Mutations in a nanobody designed against CbpM

A helical leucine, set between a glycine and a glutamate, stood out on the target as the residue around which the starting nanobody's CDR2 gathered. The target was the chaperone modulatory protein CbpM from Gammaproteobacteria. All structures and outcomes here came from computation, and none was measured in an experiment.

Target sequence: MSKSEIVVIESQHEHVLFTLEEVCERCDIHVDIIVEMIEYGIVEPVEPIEPIEQSTESIWYFNSHALVRLQRAQRLMNGLELNLSGVALSLELMDEIEELQQRIVILSRQLP

Starting nanobody sequence: EVQLVESGGGLVQAGGSLRLSCVASGIDPLLVLVAWYRQPPGNERDWVATILLVITNYADSVKGRFTVSRDNAKNTLYLQMNSLEPEDTATYYCWDDMRLIWGQGTLVTVSS

Structure prediction before any mutation:
């Protein structure tokens, strides 16, 4: 195995995380919108790594699940023209629907 | 798991109408947040319309000519396309936002 393959394997082992800047670029979302989405509880960044020496500022990282939710939130805002309160409510209700659908599958397997 | 299959595409003259269908199949294939996109030849996919339960919105280029609807009993999403123009020529795809899946697409060709 080459050295480049070993580095790739180690990066994949530690999970893929995205910085705020990477999320803005990948999702084409303004940083101000992402900050508001965090405040509304639409997405949650992962725990920050220890702050740098001259800053008490937390650095936000996002996993792939957070990217999926950000993109869905953006589609709701842009496609249905919902404000952030409407987006947050819609995502909460969709989470509940998904949970109920999973329970239906489990219960269906228990029936003859 | 859940699969989406579009149908109803074909060749139609300008000014004509078509109705596209997107049938969801699988265990509990309820459609909640769904959309139509289209990909004109040689171009990227463009958003056409979104429906969240009873709330709908449309791209400006199709407002007043296209209507999205759904029939939950049949797990089917519809796109009624009226007053078709050659610029509407594209492969039309349905998108299930909750499951993050696409259908295979159905080709619509509008001749002058």
């Amino acid at each position: 195995m080459s050295k480049s393959e070993i580095v790739v394997i180690e990066s994949q082992h530690e999970h893929v995380l995205f910085t705020l800047e990477e999320v803005c670029e990948r999702c084409d979302i303004h940083v101000d919108i992402i900050v508001e989405m965090i405040e509304y509880g639409i997405v949650e960044p992962v725990e920050p790594i220890e702050p740098i020496e001259q800053s008490t500022e937390s650095i936000w990282y996002f996993n792939s699940h957070a990217l999926v939710r950000l993109q869905r939130a953006q589609r709701l805002m842009n496609g249905l023209e919902l404000n952030l309160s409407g987006v947050a409510l819609s995502l909460e209700l969709m989470d509940e629907i998904e949970e109920l659908q999973q329970r239906i599958v489990i219960l269906s397997r228990q029936l003859p | 798991e859940v699969q989406l299959v579009e149908s109803g595409g074909g060749l139609v003259q300008a000014g004509g109408s078509l109705r596209l269908s997107c049938v969801a199949s699988g265990i509990d294939p309820l459609l909640v947040l769904v959309a139509w996109y289209r990909q004109p030849p040689g171009n990227e996919r463009d958003w056409v319309a979104t429906i969240l339960l009873v709330i709908t919105n449309y791209a400006d280029s199709v407002k007043g000519r296209f209507t999205v609807s759904r029939d939950n009993a049949k797990n089917t999403l519809y796109l009624q396309m009226n007053s078709l123009e050659p610029e509407d020529t594209a492969t039309y795809y349905c998108w299930d936002d909750m499951r993050l899946i696409w259908g295979q697409g159905t080709l619509v060709t509008v001749s002058s």

Residues were numbered sequentially along each chain, without an antibody numbering scheme, which made that leucine Leu80.

1. The mutation Asn57→His altered a CDR2 residue that hydrogen-bonded to the target's Gly79 backbone and to Glu81 while resting against Leu80. Predicted binding was weaker than for the starting design, which remained the running best. Histidine lay against Gly79, Leu80 and Glu81 and kept a hydrogen bond to Glu81, but the bond to the backbone was gone. The ring probably could not place a donor where the small amide had.

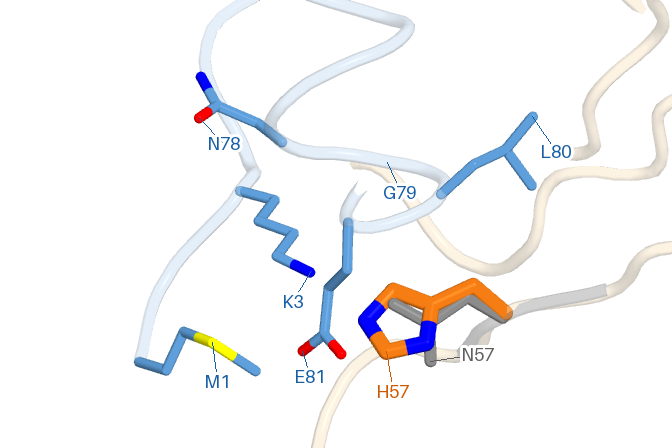
Asn57→His near target Asn78, Gly79, Leu80 and Glu81, with the old binder laid onto the new pose, the old side chain gray, the new one orange and target residues blue. These views use one predicted model apiece and draw its polar contacts as dashes; the text counts only contacts that most of the models share.

2. In CDR3, Leu100→Arg replaced a side chain that leaned on the target's Val68. The result was weaker predicted binding, and leucine stayed. Arginine still reached Val68 but gained no polar partner. A positive charge was likely a poor match for a hydrophobic contact on a helix that also carried the target's Arg72 and Arg75.

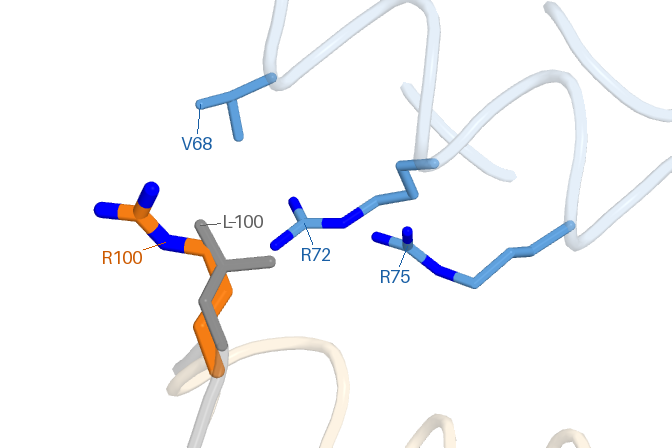
Leu100→Arg with target Val68, Arg72 and Arg75.

3. Thr50→Ser removed a methyl group from a CDR2 residue in contact with the target's Leu80. Predicted binding was about the same, so the running best kept threonine. Serine also touched Leu80, which suggested that the methyl group added little to this contact.

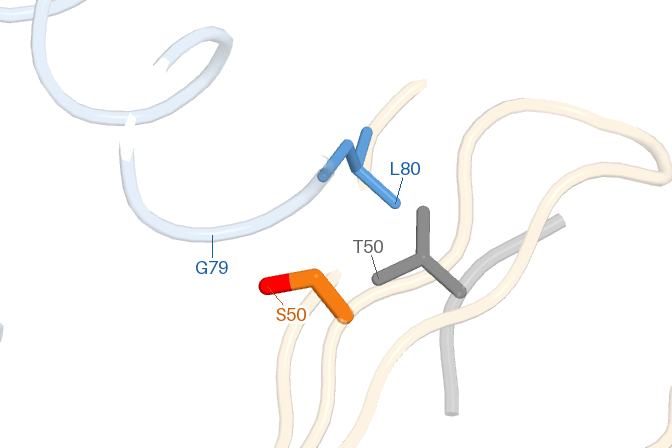
Thr50→Ser beside target Gly79 and Leu80.

4. Leu33→Phe changed a CDR1 residue that sat against the target's Leu76 and Met94. Predicted binding became stronger, and the variant took over as the running best. Phenylalanine retained both partners and also reached Arg72 and Arg75. The larger, flat ring probably covered this helical surface more fully, since an aromatic side chain can lie against the long stems of arginines as well as against hydrophobic groups.

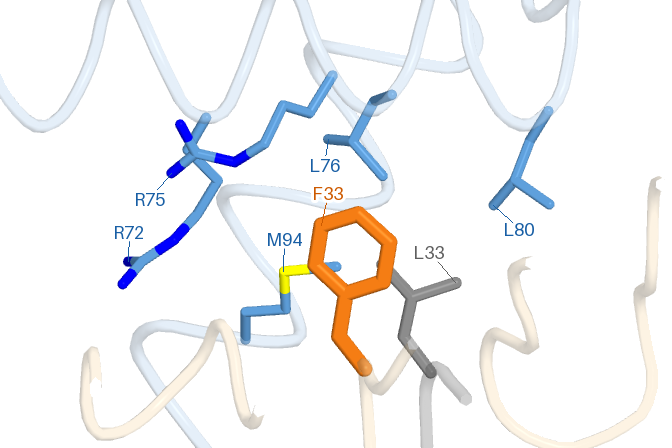
Leu33→Phe among target Arg72, Arg75, Leu76, Leu80 and Met94.

5. Asn57→Arg exchanged the CDR2 amide, which touched the target's Leu80 and bonded to Glu81 and the Gly79 backbone, for a long cationic side chain. Compared with the running best, now carrying Phe33, predicted binding was weaker, and the mutation was dropped. Arginine formed a salt bridge with Glu81, lay along Gly79, Leu80 and Glu81, and hydrogen-bonded to the backbone of Asn78 instead of Gly79. These contacts apparently did not make up for the original backbone bond, perhaps in part because a flexible side chain is costly to hold still.

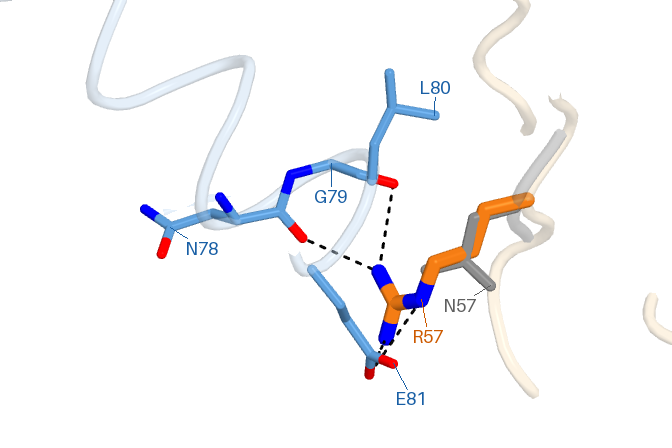
Asn57→Arg with target Asn78, Gly79, Leu80 and Glu81.

6. Thr50→Pro put a ring into CDR2 where threonine met the target's Leu80. Predicted binding was far weaker, leaving the running best as it was. The variant could not be placed reliably on the target, so there were no contacts to explain the result. Proline restricts the backbone and removes its amide hydrogen, which may have been hard to accommodate in this particular sequence.

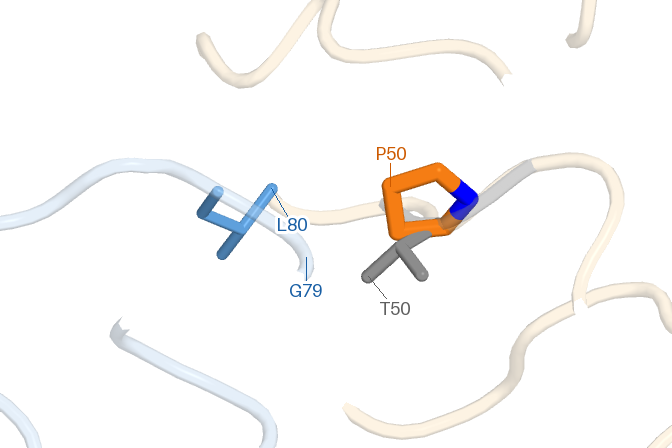
Thr50→Pro near target Gly79 and Leu80, with the variant laid onto the earlier design's pose.

7. Leu30→Ile moved the branch point of a CDR1 side chain that only grazed the target's Gln101. There was no appreciable change in predicted binding, and leucine was retained. Isoleucine made the same marginal contact, so the shape of this side chain seemed to matter little.

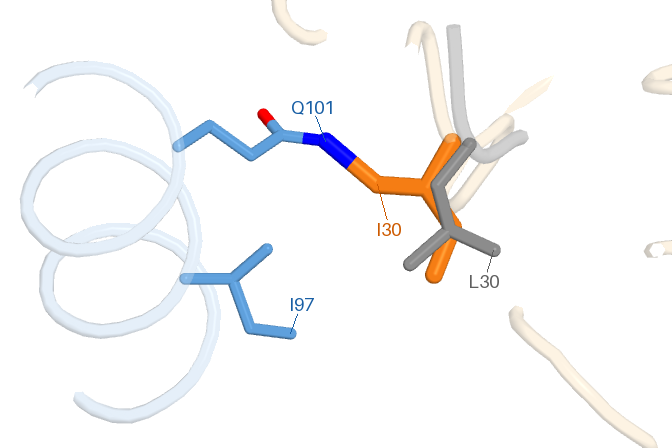
Leu30→Ile with target Ile97 and Gln101.

8. Arg99→Tyr replaced a CDR3 residue that had only faint contact with the target's Gln101. The variant was predicted to bind more weakly and was set aside. Tyrosine hydrogen-bonded to Gln101, and the binder's Leu30 settled against that same glutamine. These gains did not explain the outcome, though they showed that a design could add a hydrogen bond and still lose ground.

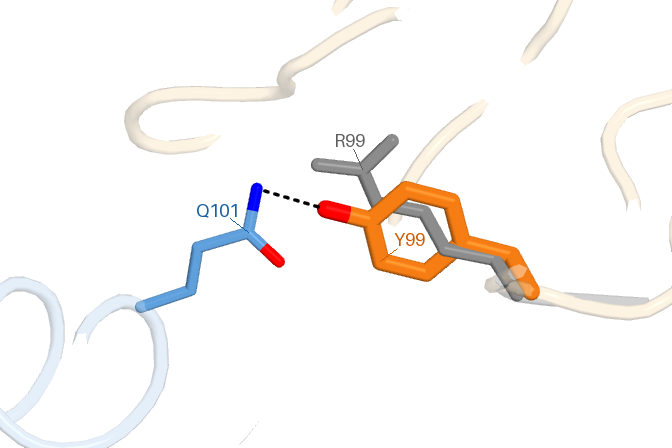
Arg99→Tyr beside target Gln101.

9. Phe33→Ser put a small hydroxyl side chain in place of the CDR1 ring that spanned the target's Arg72, Arg75, Leu76 and Met94. Far weaker predicted binding followed, and Phe33 stayed. No dependable arrangement of the complex emerged. Serine presumably left most of the patch uncovered while bringing a polar group to its hydrophobic part.

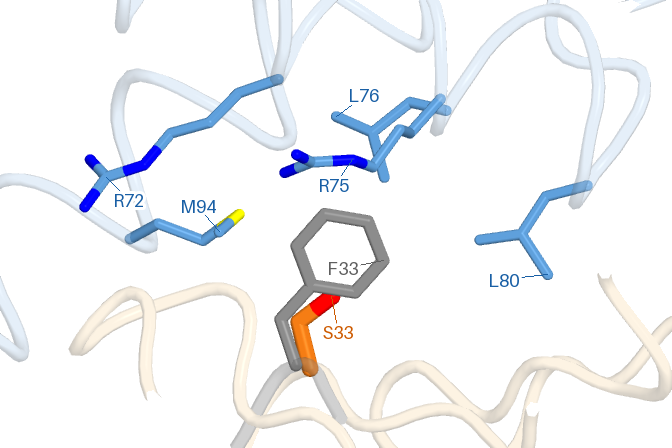
Phe33→Ser with target Arg72, Arg75, Leu76, Leu80 and Met94.

10. With Phe33→Ala, a methyl group replaced the same side chain, which lay against the target's Arg72, Arg75, Leu76 and Met94. Predicted binding was weaker, and the running best again kept phenylalanine. Alanine reached only Met94, while the binder's Met98 gained a backbone hydrogen bond to the target's Arg72. Lost packing was the likely cost. The milder drop than with serine suggested that nonpolar character counted here as well as size.

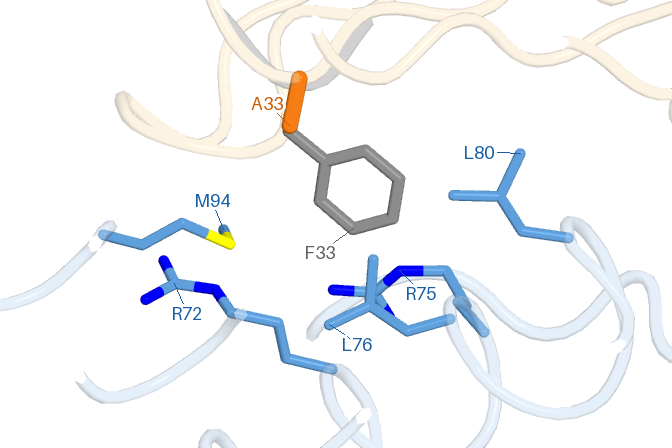
Phe33→Ala among target Arg72, Arg75, Leu76, Leu80 and Met94.

11. Ile55→Leu swapped isomers at a CDR2 position that just brushed the target's Leu80. Predicted binding held roughly level, and the mutation was not carried forward. Leucine lightly touched both Leu80 and the target's loop residue Leu82. Either aliphatic shape appeared acceptable beside these leucines.

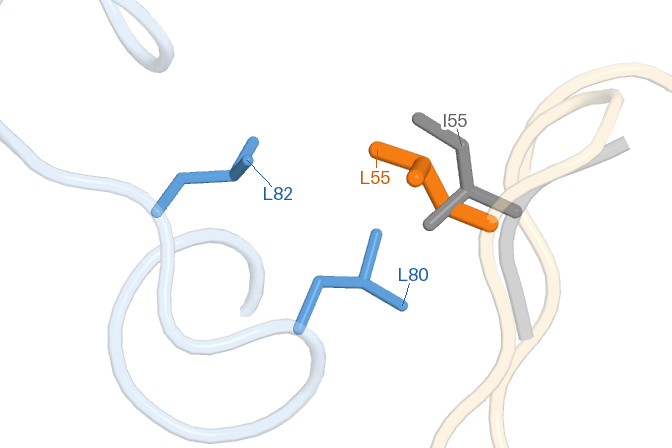
Ile55→Leu beside target Leu80 and Leu82.

12. Ile55→Lys placed an amine-tipped chain at that position, where isoleucine skimmed the target's Leu80. This made predicted binding far weaker, so isoleucine remained. The variant had no trustworthy placement on the target. One possible reason was that a charge fitted poorly beside the nonpolar Leu80 and Leu82, although the slight original contact did not account for so large an effect.

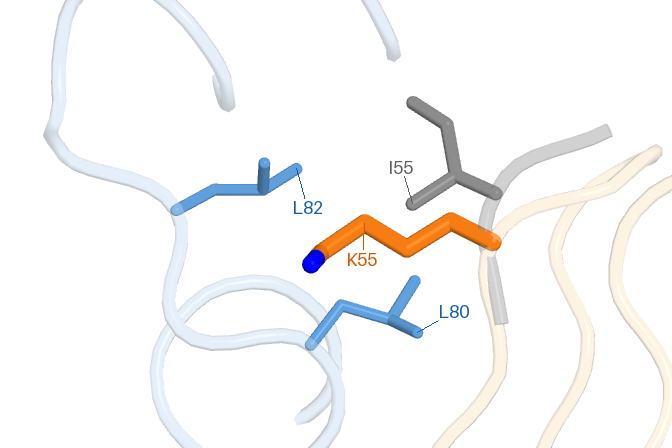
Ile55→Lys with target Leu80 and Leu82.

13. Phe33→Asp introduced a carboxylate where the CDR1 ring contacted the target's Arg72, Arg75, Leu76 and Met94. Predicted binding was far weaker than for the running best, and the variant was discarded. Aspartate formed salt bridges with Arg72 and Arg75, but it lost Leu76 and Met94, and the nanobody shifted on the target. The binder's Leu52 now met Arg75 and Leu76, and its Ile55 met Leu76. Meanwhile, binder residues Val32, Trp47 and Thr50 came away from target Ile97, Gly79 and Leu80, respectively. Pairing charges with the arginines apparently could not replace the nonpolar packing that had helped seat the rest of the interface.

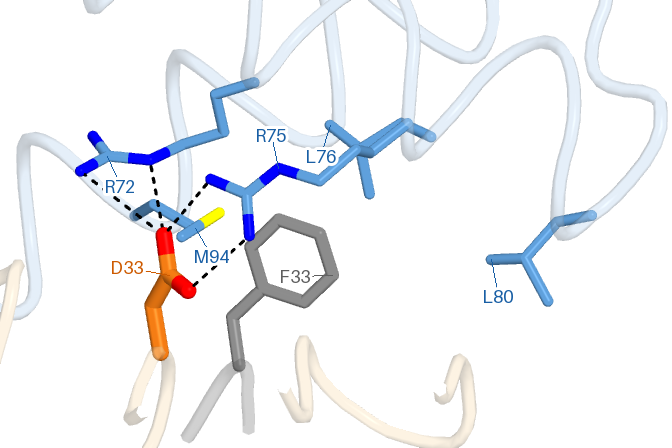
Phe33→Asp with target Arg72, Arg75, Leu76, Leu80 and Met94.

14. Asp28→Leu changed a CDR1 residue that had touched the target's Gln101 in the starting design and lay against Ile104 in the running best. Predicted binding was stronger, and Leu28 joined Phe33 in the new running best. Leucine contacted both Gln101 and Ile104, about a helical turn apart. Elsewhere, the binder's Ile27 lost contact with target Val105, and its Met98 with target Glu98. A hydrophobic side chain probably suited Ile104 better than a carboxylate did, by enough to outweigh those losses.

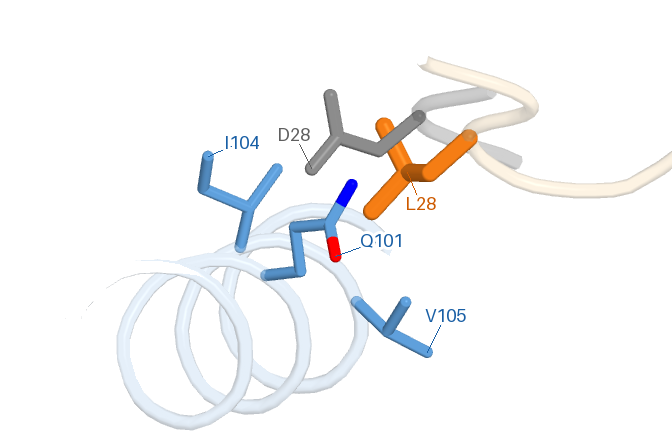
Asp28→Leu beside target Gln101, Ile104 and Val105.

15. Leu30→Ile was tried in the design carrying Leu28, where the binder's Leu30 still scarcely reached the target's Gln101. Predicted binding was essentially unchanged, as was the running best. Isoleucine stayed at the fringe of Gln101, suggesting that the nearby mutation had given position 30 no larger role.

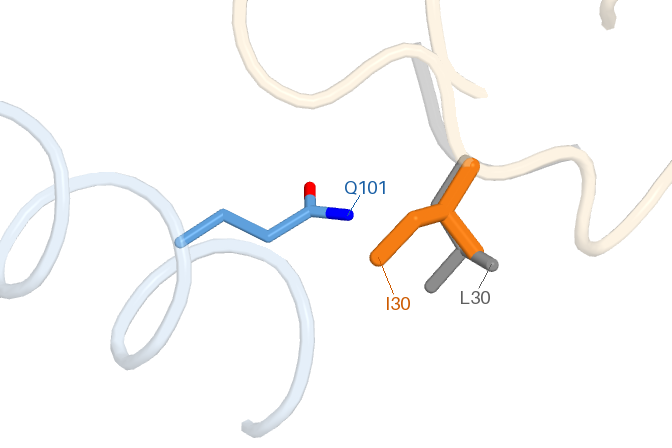
Leu30→Ile with target Gln101.

16. Leu30→Tyr brought an aromatic ring to that glancing contact between CDR1 and the target's Gln101. It made little difference to predicted binding, and Leu30 was kept. Despite its size and hydroxyl group, tyrosine also did no more than graze Gln101. The side chain probably pointed largely away from the interface.

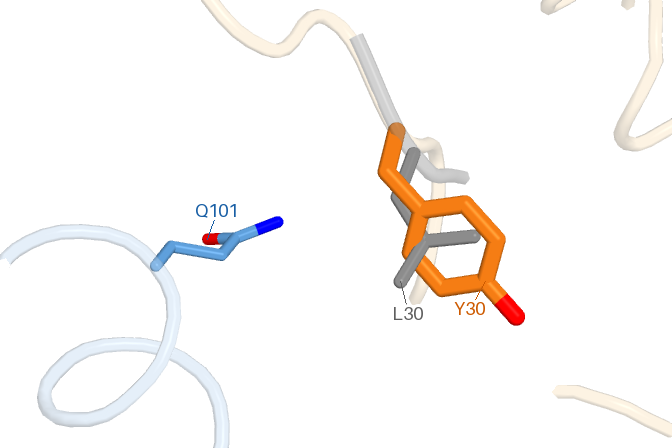
Leu30→Tyr beside target Gln101.

17. Thr50→Pro was made in the current running best, whose CDR2 threonine rested on the target's Leu80. Predicted binding came out stronger, and Pro50 was carried forward with Leu28 and Phe33. Proline kept the Leu80 contact and added Gly79. Its compact nonpolar ring may have fitted well against a glycine, which leaves the backbone open to close approach. The same mutation had given far weaker predicted binding in trial 6, in a sequence that differed only by having Asp28. The contacts did not explain the reversal, though a better-seated CDR1 may have helped the complex accommodate proline.

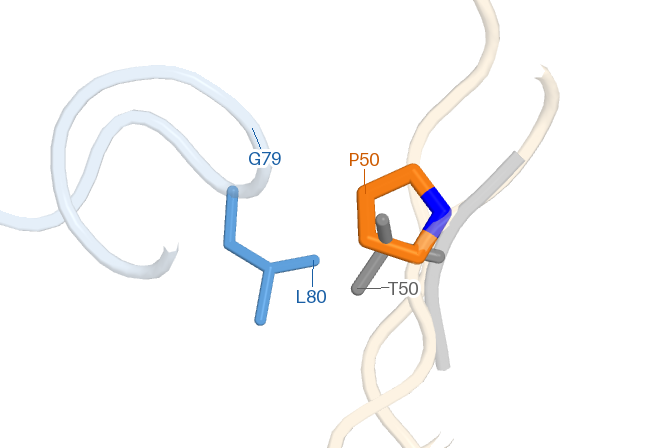
Thr50→Pro with target Gly79 and Leu80.

18. Asn57→Glu replaced the CDR2 amide, which at this stage hydrogen-bonded to the target's Gly79 backbone and touched Leu80. Predicted binding was far weaker, and Asn57 was retained. No reliable model of the bound variant was obtained. A charged glutamate side chain cannot donate a hydrogen bond to a backbone carbonyl, and it may also have been repelled by the target's Glu81.

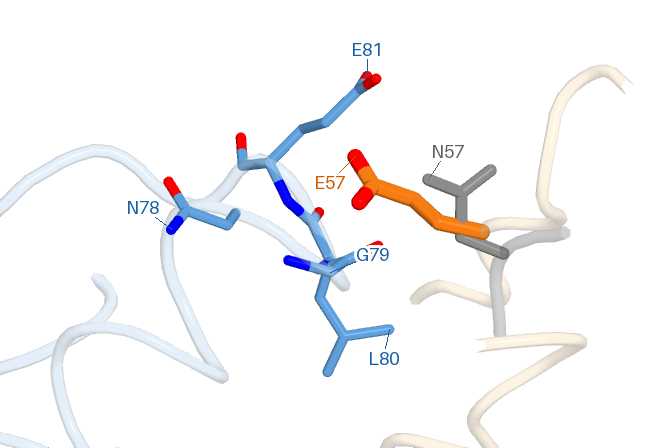
Asn57→Glu near target Asn78, Gly79, Leu80 and Glu81, with the variant laid onto the earlier design's pose.

The best design overall came from trial 17 and carried Asp28→Leu/Leu33→Phe/Thr50→Pro. Its predicted binding was far stronger than that of the starting nanobody, and its interface was modelled with confidence.

Final nanobody sequence: EVQLVESGGGLVQAGGSLRLSCVASGILPLLVFVAWYRQPPGNERDWVAPILLVITNYADSVKGRFTVSRDNAKNTLYLQMNSLEPEDTATYYCWDDMRLIWGQGTLVTVSS

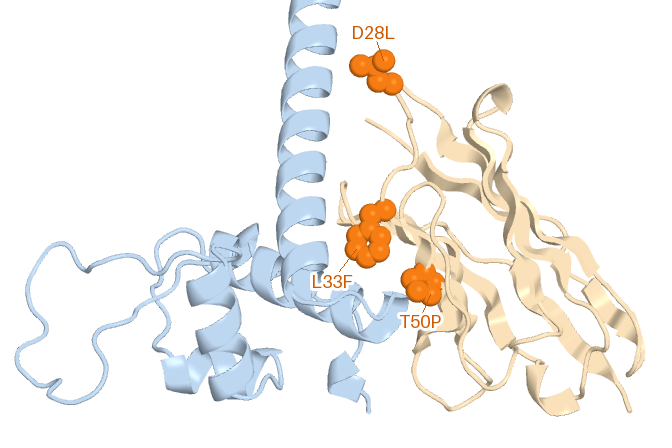
The whole final complex, with the target pale blue, the binder pale orange and the side chains that differ from the start (Leu28, Phe33 and Pro50) as orange spheres.

Against this target, the predictions favored nonpolar side chains on the helical surface, together with a closely fitted hydrogen bond to the backbone. Binder position 33 did best with an aromatic ring across the target's Arg72, Arg75, Leu76 and Met94, and position 28 with leucine against Gln101 and Ile104. At the target's Gly79 and Leu80, the short amide of binder Asn57 was preferred to histidine, arginine and glutamate. Proline was favored at binder position 50, but only once Leu28 was present.

Other contacts supported the final model without being tested by mutation. The binder's Asp97 formed salt bridges with target Arg72 and Arg75, its Val32 met Ile97, its Met98 lay across Met94, Ile97 and Glu98, and its Trp47 and Leu52 covered Gly79 and Leu80, respectively. Near the target's N-terminus, binder Tyr37, Trp95 and Trp102 gathered around Ile6, and binder Glu44 hydrogen-bonded to Ser2.

On the binder, the predictions argued against small or acidic residues at position 33, lysine at 55, tyrosine at 99 and arginine at 100, and they were indifferent to the substitutions tried at 30. At positions 33 and 57, they favored keeping the aromatic packing and the bond to the target's Gly79 backbone over trading either for a new salt bridge.